The target is a DUF86 domain-containing protein from Bacteroidales.

Target sequence: MESTLKEEILDKFLQLSESISIIEDRCKNIQNVDDFLLSPWGMTVLDACIMRIQVIGETIKAIDDKTQRSFFKDYPQVPWAKVIGLRNIISHEYANIDYEIIWVVITKHLPPLKETVENIIKDLS

Starting minibinder: GKEDLKQEALALLQEAIDINEEIIAKPPEGSSRKIKNSVKGLYNEVAAADESATDAYYREIITMGKRLIQYLKLKLKRVEAALAAQ

Computed backbone of the complex, before any changes:
């Protein structure tokens, strides 16, 4: 992989790590889906998380496009296509989002994604 | 005006209460009872709100109410599907 391309995708993986960390920090006092829906504070956290999940999906798609869909083949432990697809569900159905799905993404899918992103950052550094 | 926003907020919270009562009427689910207490508390807060409440406050409650209704409708659909599978 060319050095310039490597630097470009490293920057995007650093952005991914930051986006996941922001979600984790914002959710530190969220215990369940109800907490998102029963106060103005919870709704603010929910909105921030939805926006960041969309940014994560867009960033992964940009990497996939820049590497001609070849980079993520080395990291099959993450279902990259499914993560990219989440941006479509969120961006077109914002007012009709299934909040249980958002919670599953945050609690079950983002932690292993972050682990893989951190390993990729090490590999590219 | 503010009175129109207040009445819309109350109507949405009442609709959320009604849907949640339908869920509670089926085999008990603890989270539905927790939602009942929280939404009724929020309804009473909005109903008691005085002139210091802003348009932004009511608009936030309206957004919350719409999200609650969507969530509860999906939850009700899931409970009905689970009962039909038995």
């Amino acid at each position: 992989m060319e050095s310039t391309l490597k630097e470009e995708i490293l920057d995007k993986f650093l952005q991914l790590s930051e986006s996941i960390s922001i979600i984790e920090d914002r959710c530190k006092n969220i215990q369940n889906v109800d907490d998102f829906l029963l106060s103005p504070w919870g709704m603010t956290v929910l909105d921030a998380c939805i926006m960041r999940i969309q940014v994560i999906g867009e960033t992964i798609k940009a990497i996939d496009d820049k590497t001609q869909r070849s980079f993520f083949k080395d990291y099959p432990q993450v279902p990259w296509a499914k993560v990219i697809g989440l941006r479509n569900i969120i961006s077109h159905e914002y007012a009709n989002i299934d909040y249980e799905i958002i919670w599953v993404v945050i609690t079950k899918h983002l932690p292993p994604l972050k682990e893989t992103v951190e390993n990729i950052i090490k590999d590219l550094s | 005006g503010k009175e129109d926003l207040k009445q819309e907020a109350l109507a949405l919270l009442q609709e959320a209460i009604d849907i949640n009562e339908e869920i509670i009427a089926k085999p008990p689910e603890g989270s539905s009872r927790k939602i009942k207490n929280s939404v009724k508390g929020l309804y009473n807060e909005v109903a008691a709100a005085d002139e210091s409440a802003t348009d932004a406050y009511y608009r936030e409650i309206i957004t919350m109410g719409k999200r609650l209704i969507q969530y509860l409708k999906l939850k009700l659909k899931r409970v009905e599907a689970a009962l039909a599978a038995q």

Every structure here is a computed model, and every effect on binding is predicted from those models rather than measured.

Does binding rise after the binder changes Glu60→Asp and Arg78→Pro? Both sit on helix 3, where Glu60 rests against the target's Pro40 and Arg78 forms a salt bridge with its Asp98. No, predicted binding falls, and the mutant has no reliable pose. Proline gives up the charge and tends to disrupt helices, though the shorter aspartate may share the blame.

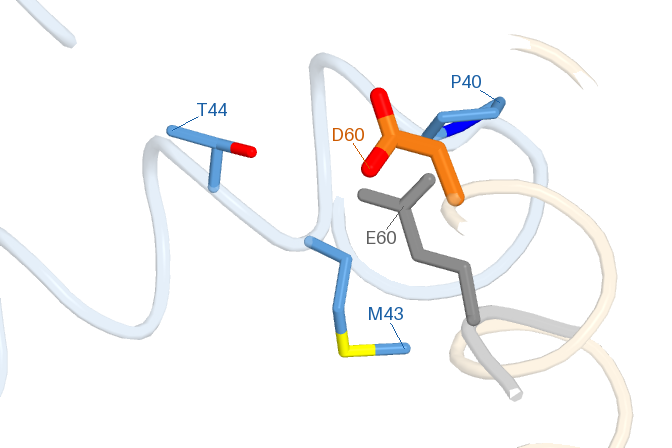
Glu60→Asp near target Pro40, Met43 and Thr44, with the old side chain gray, the new one orange and the target's residues blue. In every panel, a dashed line is a polar contact in that particular model; some don't hold up in repeat predictions, and the text doesn't count them.

If we make Ser38→Trp on binder helix 2, where the serine touches target Leu38, do we lose affinity? Yes, predicted affinity falls. No clear binding mode emerges, perhaps because there is too little room for tryptophan's rings.

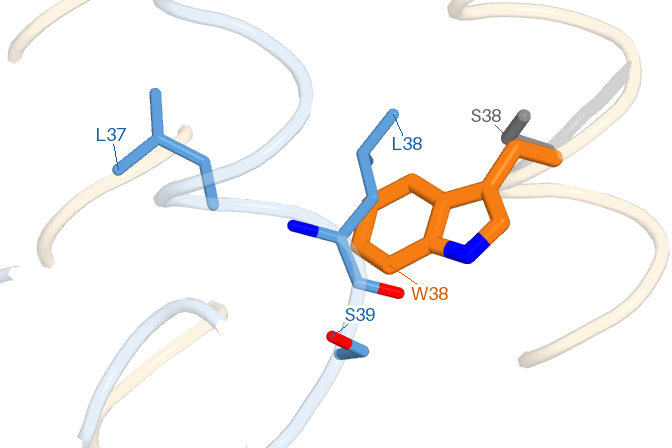
Ser38→Trp laid onto the starting pose, beside target Leu37, Leu38 and Ser39.

Would you keep Arg67→Met, which replaces a helix 3 arginine that pairs with target Asp47 and leans on target Tyr99? Drop it; modelled binding suffers. The binder's placement becomes uncertain, plausibly because methionine is long but has no charge to offer the aspartate.

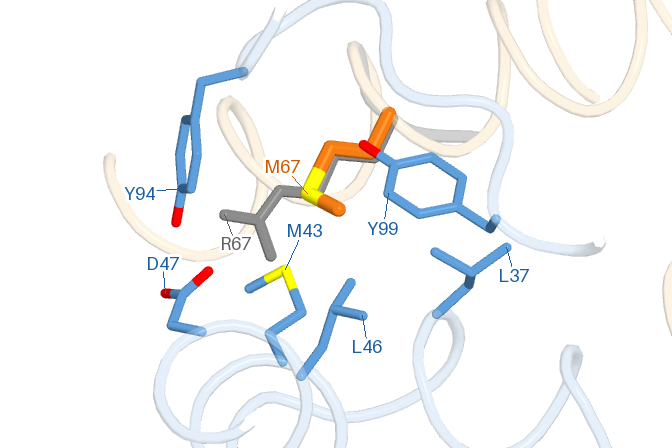
Arg67→Met laid onto the starting pose, near target Met43, Asp47 and Tyr99.

Does binding survive Tyr71→Lys intact? This helix 3 tyrosine nestles against the target's Val33, Leu37, Tyr99 and Glu100, and hydrogen-bonds to that glutamate. No, it is predicted to weaken, with no dependable pose. A flexible, charged chain is probably a poor substitute for a ring on this largely nonpolar patch.

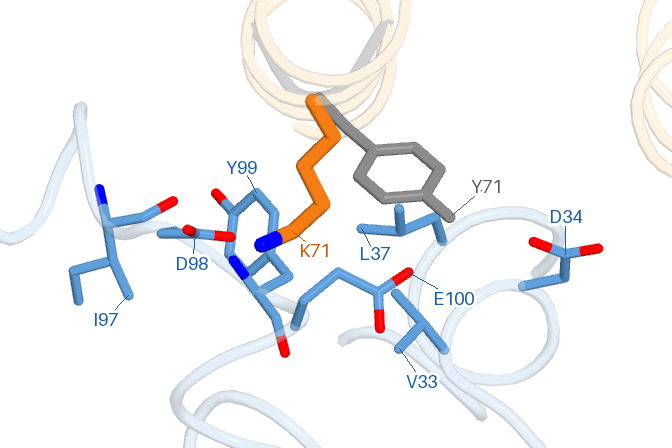
Tyr71→Lys laid onto the starting pose, among target Val33, Leu37, Tyr99 and Glu100.

Does binding rise after Ile35→Leu, at a helix 2 position that touches target Asp34? Yes, predicted binding rises sharply, and this mutant replaces the start as the incumbent. Leu35 keeps that contact and also reaches target Leu38, while binder Thr63 meets target Met43. The two side chains are the same size, so shape is the likely explanation: leucine branches farther from the backbone and generally suits helices better.

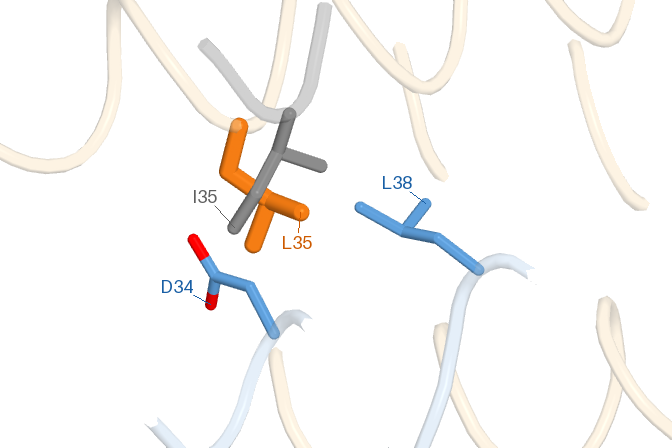
Ile35→Leu beside target Asp34 and Leu38.

If we make Met64→Asn on helix 3, do we lose affinity? The incumbent's methionine lies across target Leu38, Ser39, Pro40 and Met43. Yes, computed affinity falls steeply, and the complex cannot be modelled with confidence. Asparagine is probably too short and polar to cover this mostly greasy surface.

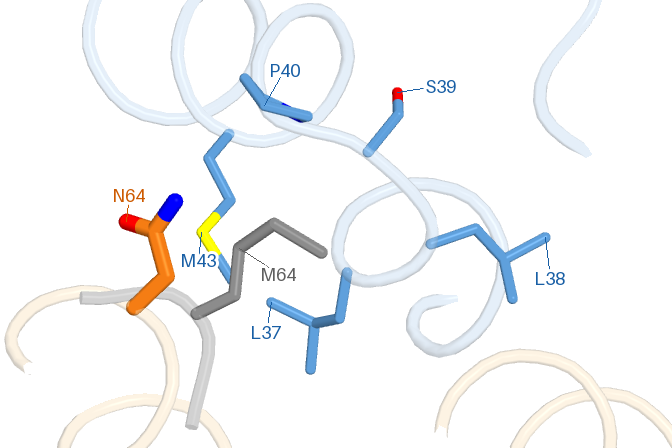
Met64→Asn near target Leu38, Ser39, Pro40 and Met43.

Would you keep a mutant with both Arg67→Gln and Gln70→Asn? In the incumbent, Arg67 pairs with target Asp47 and touches target Met43 and Tyr99. Gln70, a turn along helix 3, contacts target Asn96 and hydrogen-bonds to the backbone of target Ile97. Drop it; predicted binding suffers badly. No trustworthy pose remains, and the cause could be the lost charge, the shorter reach at position 70, or both.

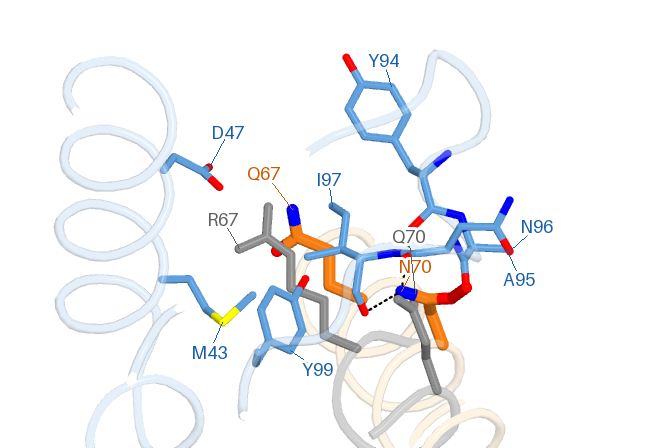
Arg67→Gln and Gln70→Asn near target Met43, Asp47, Asn96, Ile97 and Tyr99.

Does binding survive Arg67→Lys intact, with a different positive group facing target Asp47, Met43 and Tyr99? No, it weakens greatly in the prediction. Lys67 holds the salt bridge and the Met43 contact but lets go of Tyr99. Binder Glu60, Thr63 and Met64 also lose contacts, while binder Leu35, Ser38 and Tyr71 gain some. This mixed reshuffle does not clearly explain so large a drop.

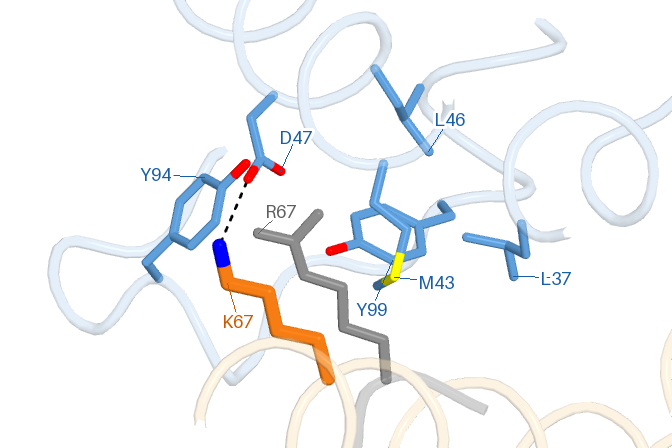
Arg67→Lys near target Leu37, Met43, Asp47 and Tyr99.

Does binding rise after Leu35→Gln and Gln70→Arg? The leucine sits against target Asp34 and Leu38, and the glutamine it is changed alongside engages target Asn96 and the Ile97 backbone. No, predicted binding falls a long way. Gln35 finds no lasting partner, Arg70 moves to target Ala95 and bonds to its backbone, and binder Ser38 parts from target Leu38. Lost nonpolar packing may be responsible, but the two changes cannot be separated.

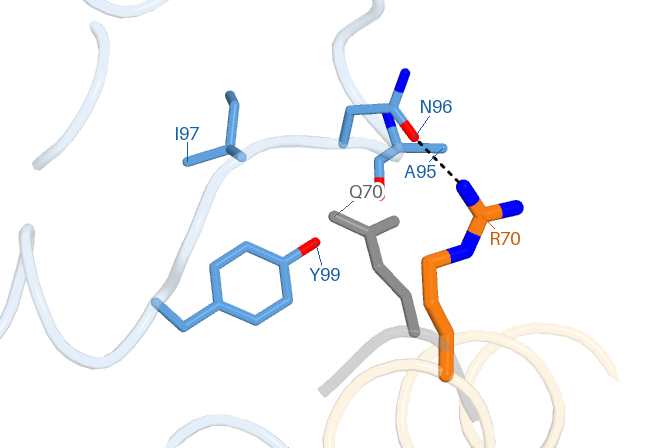
Gln70→Arg near target Ala95, Asn96, Ile97 and Tyr99.

If we make Arg67→Val and Leu68→Met, do we lose affinity? The arginine is the partner of target Asp47, and its helix 3 neighbor presses on target Leu37 and Leu38. Yes, expected affinity plunges, leaving the pose unresolved. A short, uncharged valine cannot form the salt bridge, which may well matter, and the methionine's contribution is unknown.

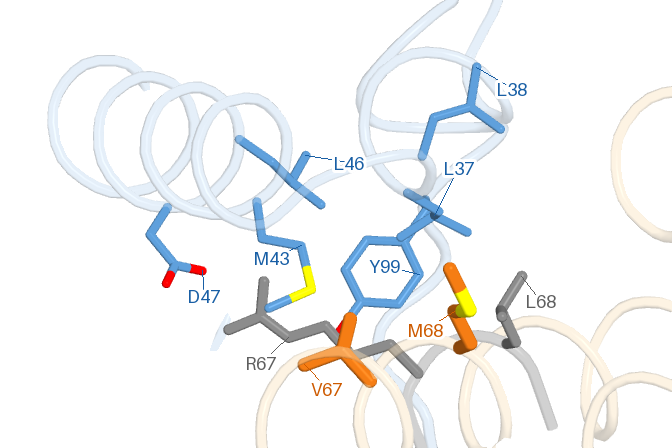
Arg67→Val and Leu68→Met near target Leu37, Leu38, Met43 and Asp47.

Would you keep Arg67→Leu alone, at that same site beside target Met43, Asp47 and Tyr99? Drop it; modelled binding suffers heavily. The binder has no convincing placement, which suggests that nonpolar bulk cannot stand in for the charge pair.

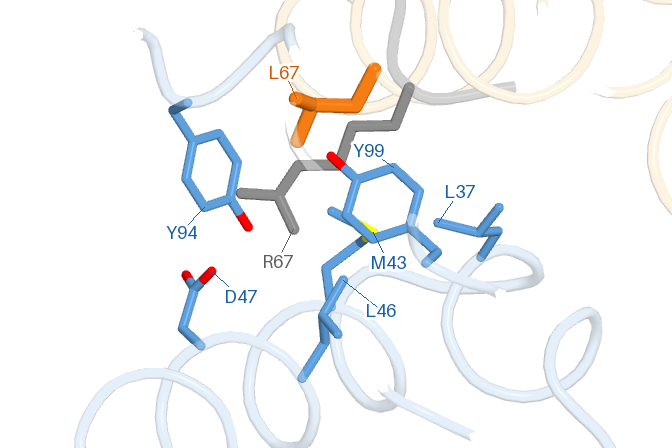
Arg67→Leu near target Met43, Leu46, Asp47 and Tyr99.

Does binding survive Met64→Tyr intact, where the methionine covers target Leu38, Ser39, Pro40 and Met43? Yes, and it is predicted to improve, so Tyr64 joins Leu35 in the incumbent. The tyrosine stays against all of those but Leu38 and adds a hydrogen bond to the backbone of target Leu37. Binder Lys34 now pairs with target Asp35 and touches target Leu38, and binder Leu35 reaches target Leu37, although binder Thr63, Arg67 and Leu68 give up some packing. A broad ring with a polar tip seems to suit a nonpolar patch edged by exposed backbone.

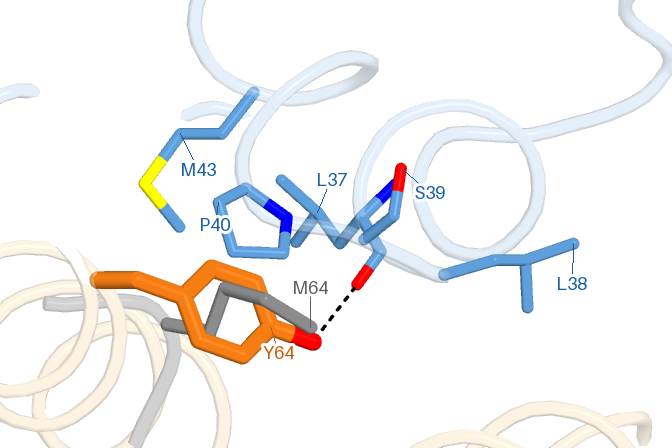
Met64→Tyr near target Leu37, Ser39, Pro40 and Met43.

Does binding rise after Lys34→Met and Lys75→Glu? On helix 2, Lys34 bridges to target Asp35 and lies along target Leu38, while on helix 3, Lys75 bridges to target Asp34. No, computed binding drops sharply, without a credible pose. Neither replacement can make its salt bridge, and the glutamate may repel Asp34, though we cannot tell which change costs more.

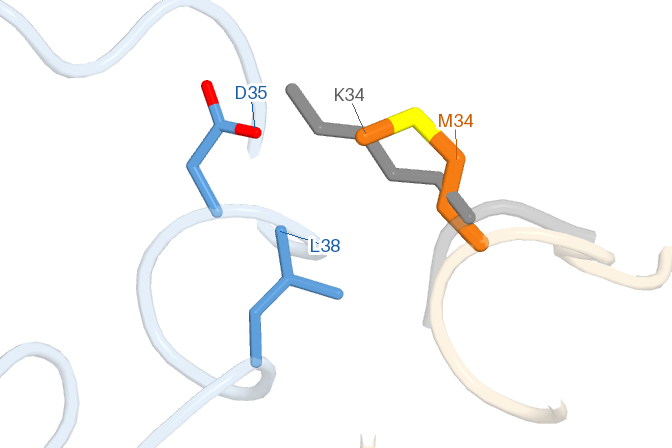
Lys34→Met beside target Asp35 and Leu38.

If we make Ser38→Ala and Tyr71→His, do we lose affinity? The serine touches target Leu38. The tyrosine now sits against the target's Val33, Leu37 and Tyr99 and hydrogen-bonds to its Asp34 and Glu100. No, predicted affinity is about the same, and the incumbent stays. Ala38 preserves the serine's contact, while His71 keeps Leu37, Tyr99 and the Asp34 bond but loses Val33 and Glu100. A smaller hydrogen-bonding ring may be enough, or the alanine may be offsetting a loss.

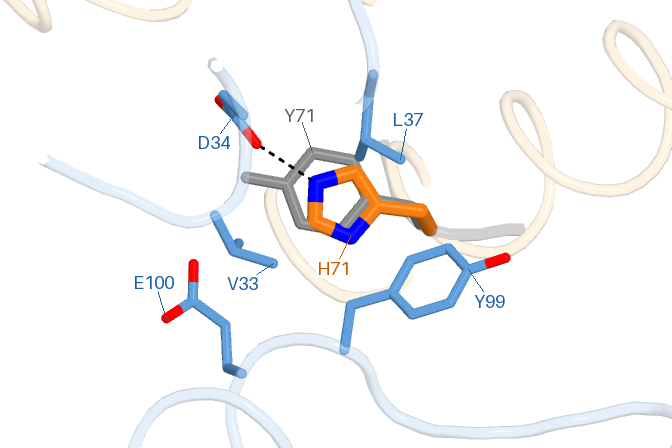
Tyr71→His among target Val33, Asp34, Leu37, Tyr99 and Glu100.

Would you keep Ser38→Ala combined with Arg67→Lys? The serine still meets target Leu38, and the arginine now touches the target's Met43, pairs with its Asp47 and hydrogen-bonds to its Tyr99. Keep it; predicted binding improves, and both changes enter the incumbent. Ala38 stays against Leu38, and Lys67 retains Met43 and the salt bridge but not the Tyr99 bond, so the contacts do not explain the gain. The same lysine fared much worse earlier, which suggests that its value depends on Ala38, Tyr64 or both.

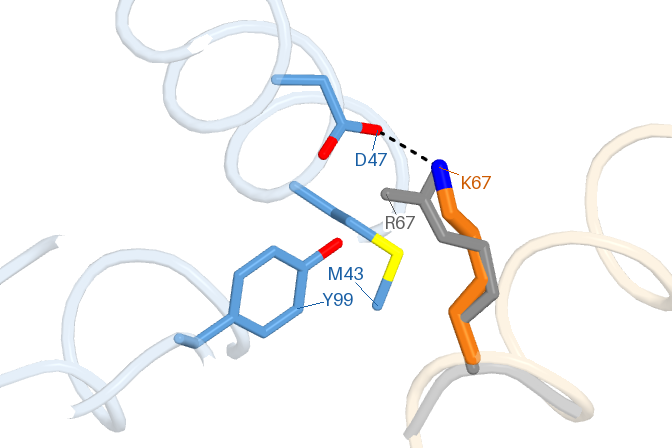
Arg67→Lys beside target Met43, Asp47 and Tyr99.

Does binding survive Lys34→Phe and Tyr64→Leu intact? The lysine engages target Asp35 and Leu38, while the tyrosine covers target Ser39, Pro40 and Met43 and bonds to the Leu37 backbone. No, modelled binding weakens severely, and the pose is left in doubt. Both replacements are nonpolar, so the missing salt bridge and hydrogen bond are both suspects.

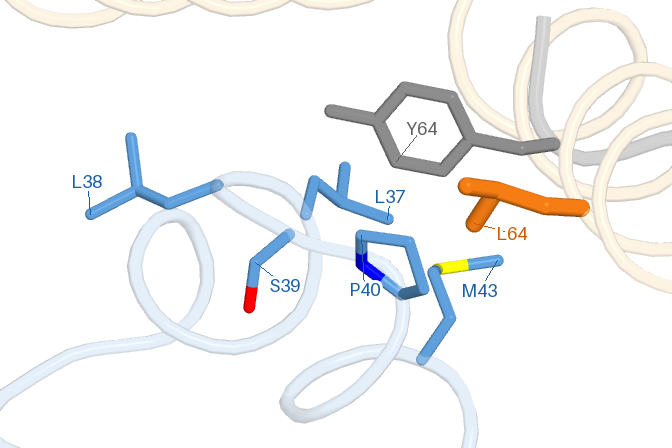
Tyr64→Leu near target Leu37, Ser39, Pro40 and Met43.

Does binding rise after Leu68→Arg, where the incumbent's leucine rests on target Leu37? No, predicted binding falls steeply. Arg68 trades that packing for a hydrogen bond to the same residue's backbone. Binder Gln70 gains a bond to target Asn96, and binder Tyr71 loses touch with target Val33. The new bonds probably do not repay the cost of putting a charge on a nonpolar surface.

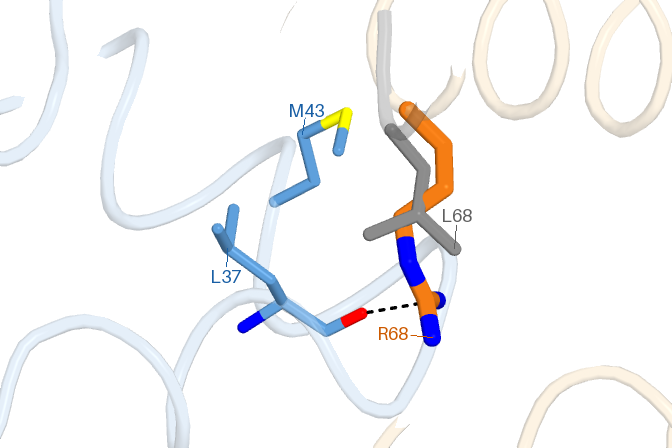
Leu68→Arg beside target Leu37 and Met43.

The best design of the series carries Ile35→Leu, Ser38→Ala, Met64→Tyr and Arg67→Lys. It is predicted to bind far better than the start, and its interface is modelled with confidence.

Final sequence: GKEDLKQEALALLQEAIDINEEIIAKPPEGSSRKLKNAVKGLYNEVAAADESATDAYYREIITYGKKLIQYLKLKLKRVEAALAAQ

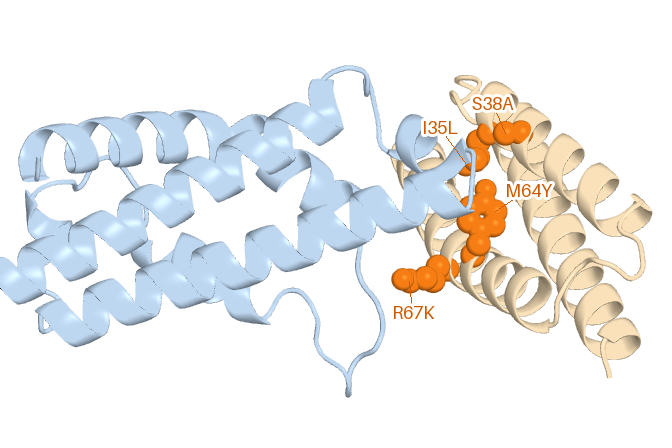
The whole final complex, with the target pale blue, the binder pale orange and the side chains that differ from the start as orange spheres.

For this target, the predictions favor a binder that covers the nonpolar surface formed by the target's Leu37, Leu38, Pro40 and Met43. On the binder, that means leucine at positions 35 and 68, a small residue such as alanine at 38, and tyrosine at 64, where it can both pack and hydrogen-bond to backbone. Position 71 suits a ring that can hydrogen-bond: tyrosine, or histidine when tested alongside Ala38.

They also favor positive side chains opposite the target's aspartates, with binder Lys34 facing Asp35, Lys67 facing Asp47, Lys75 facing Asp34 and Arg78 facing Asp98. The evidence is firmest at 67, since the others change only in double mutants, and even there the choice between lysine and arginine depends on the surrounding residues.

The predictions argue against an uncharged residue at 67, great bulk at 38, a short polar side chain at 64, and a long charged one at 68 or 71. Glutamate at 75 and proline within helix 3 also look unwise, though neither is tested alone.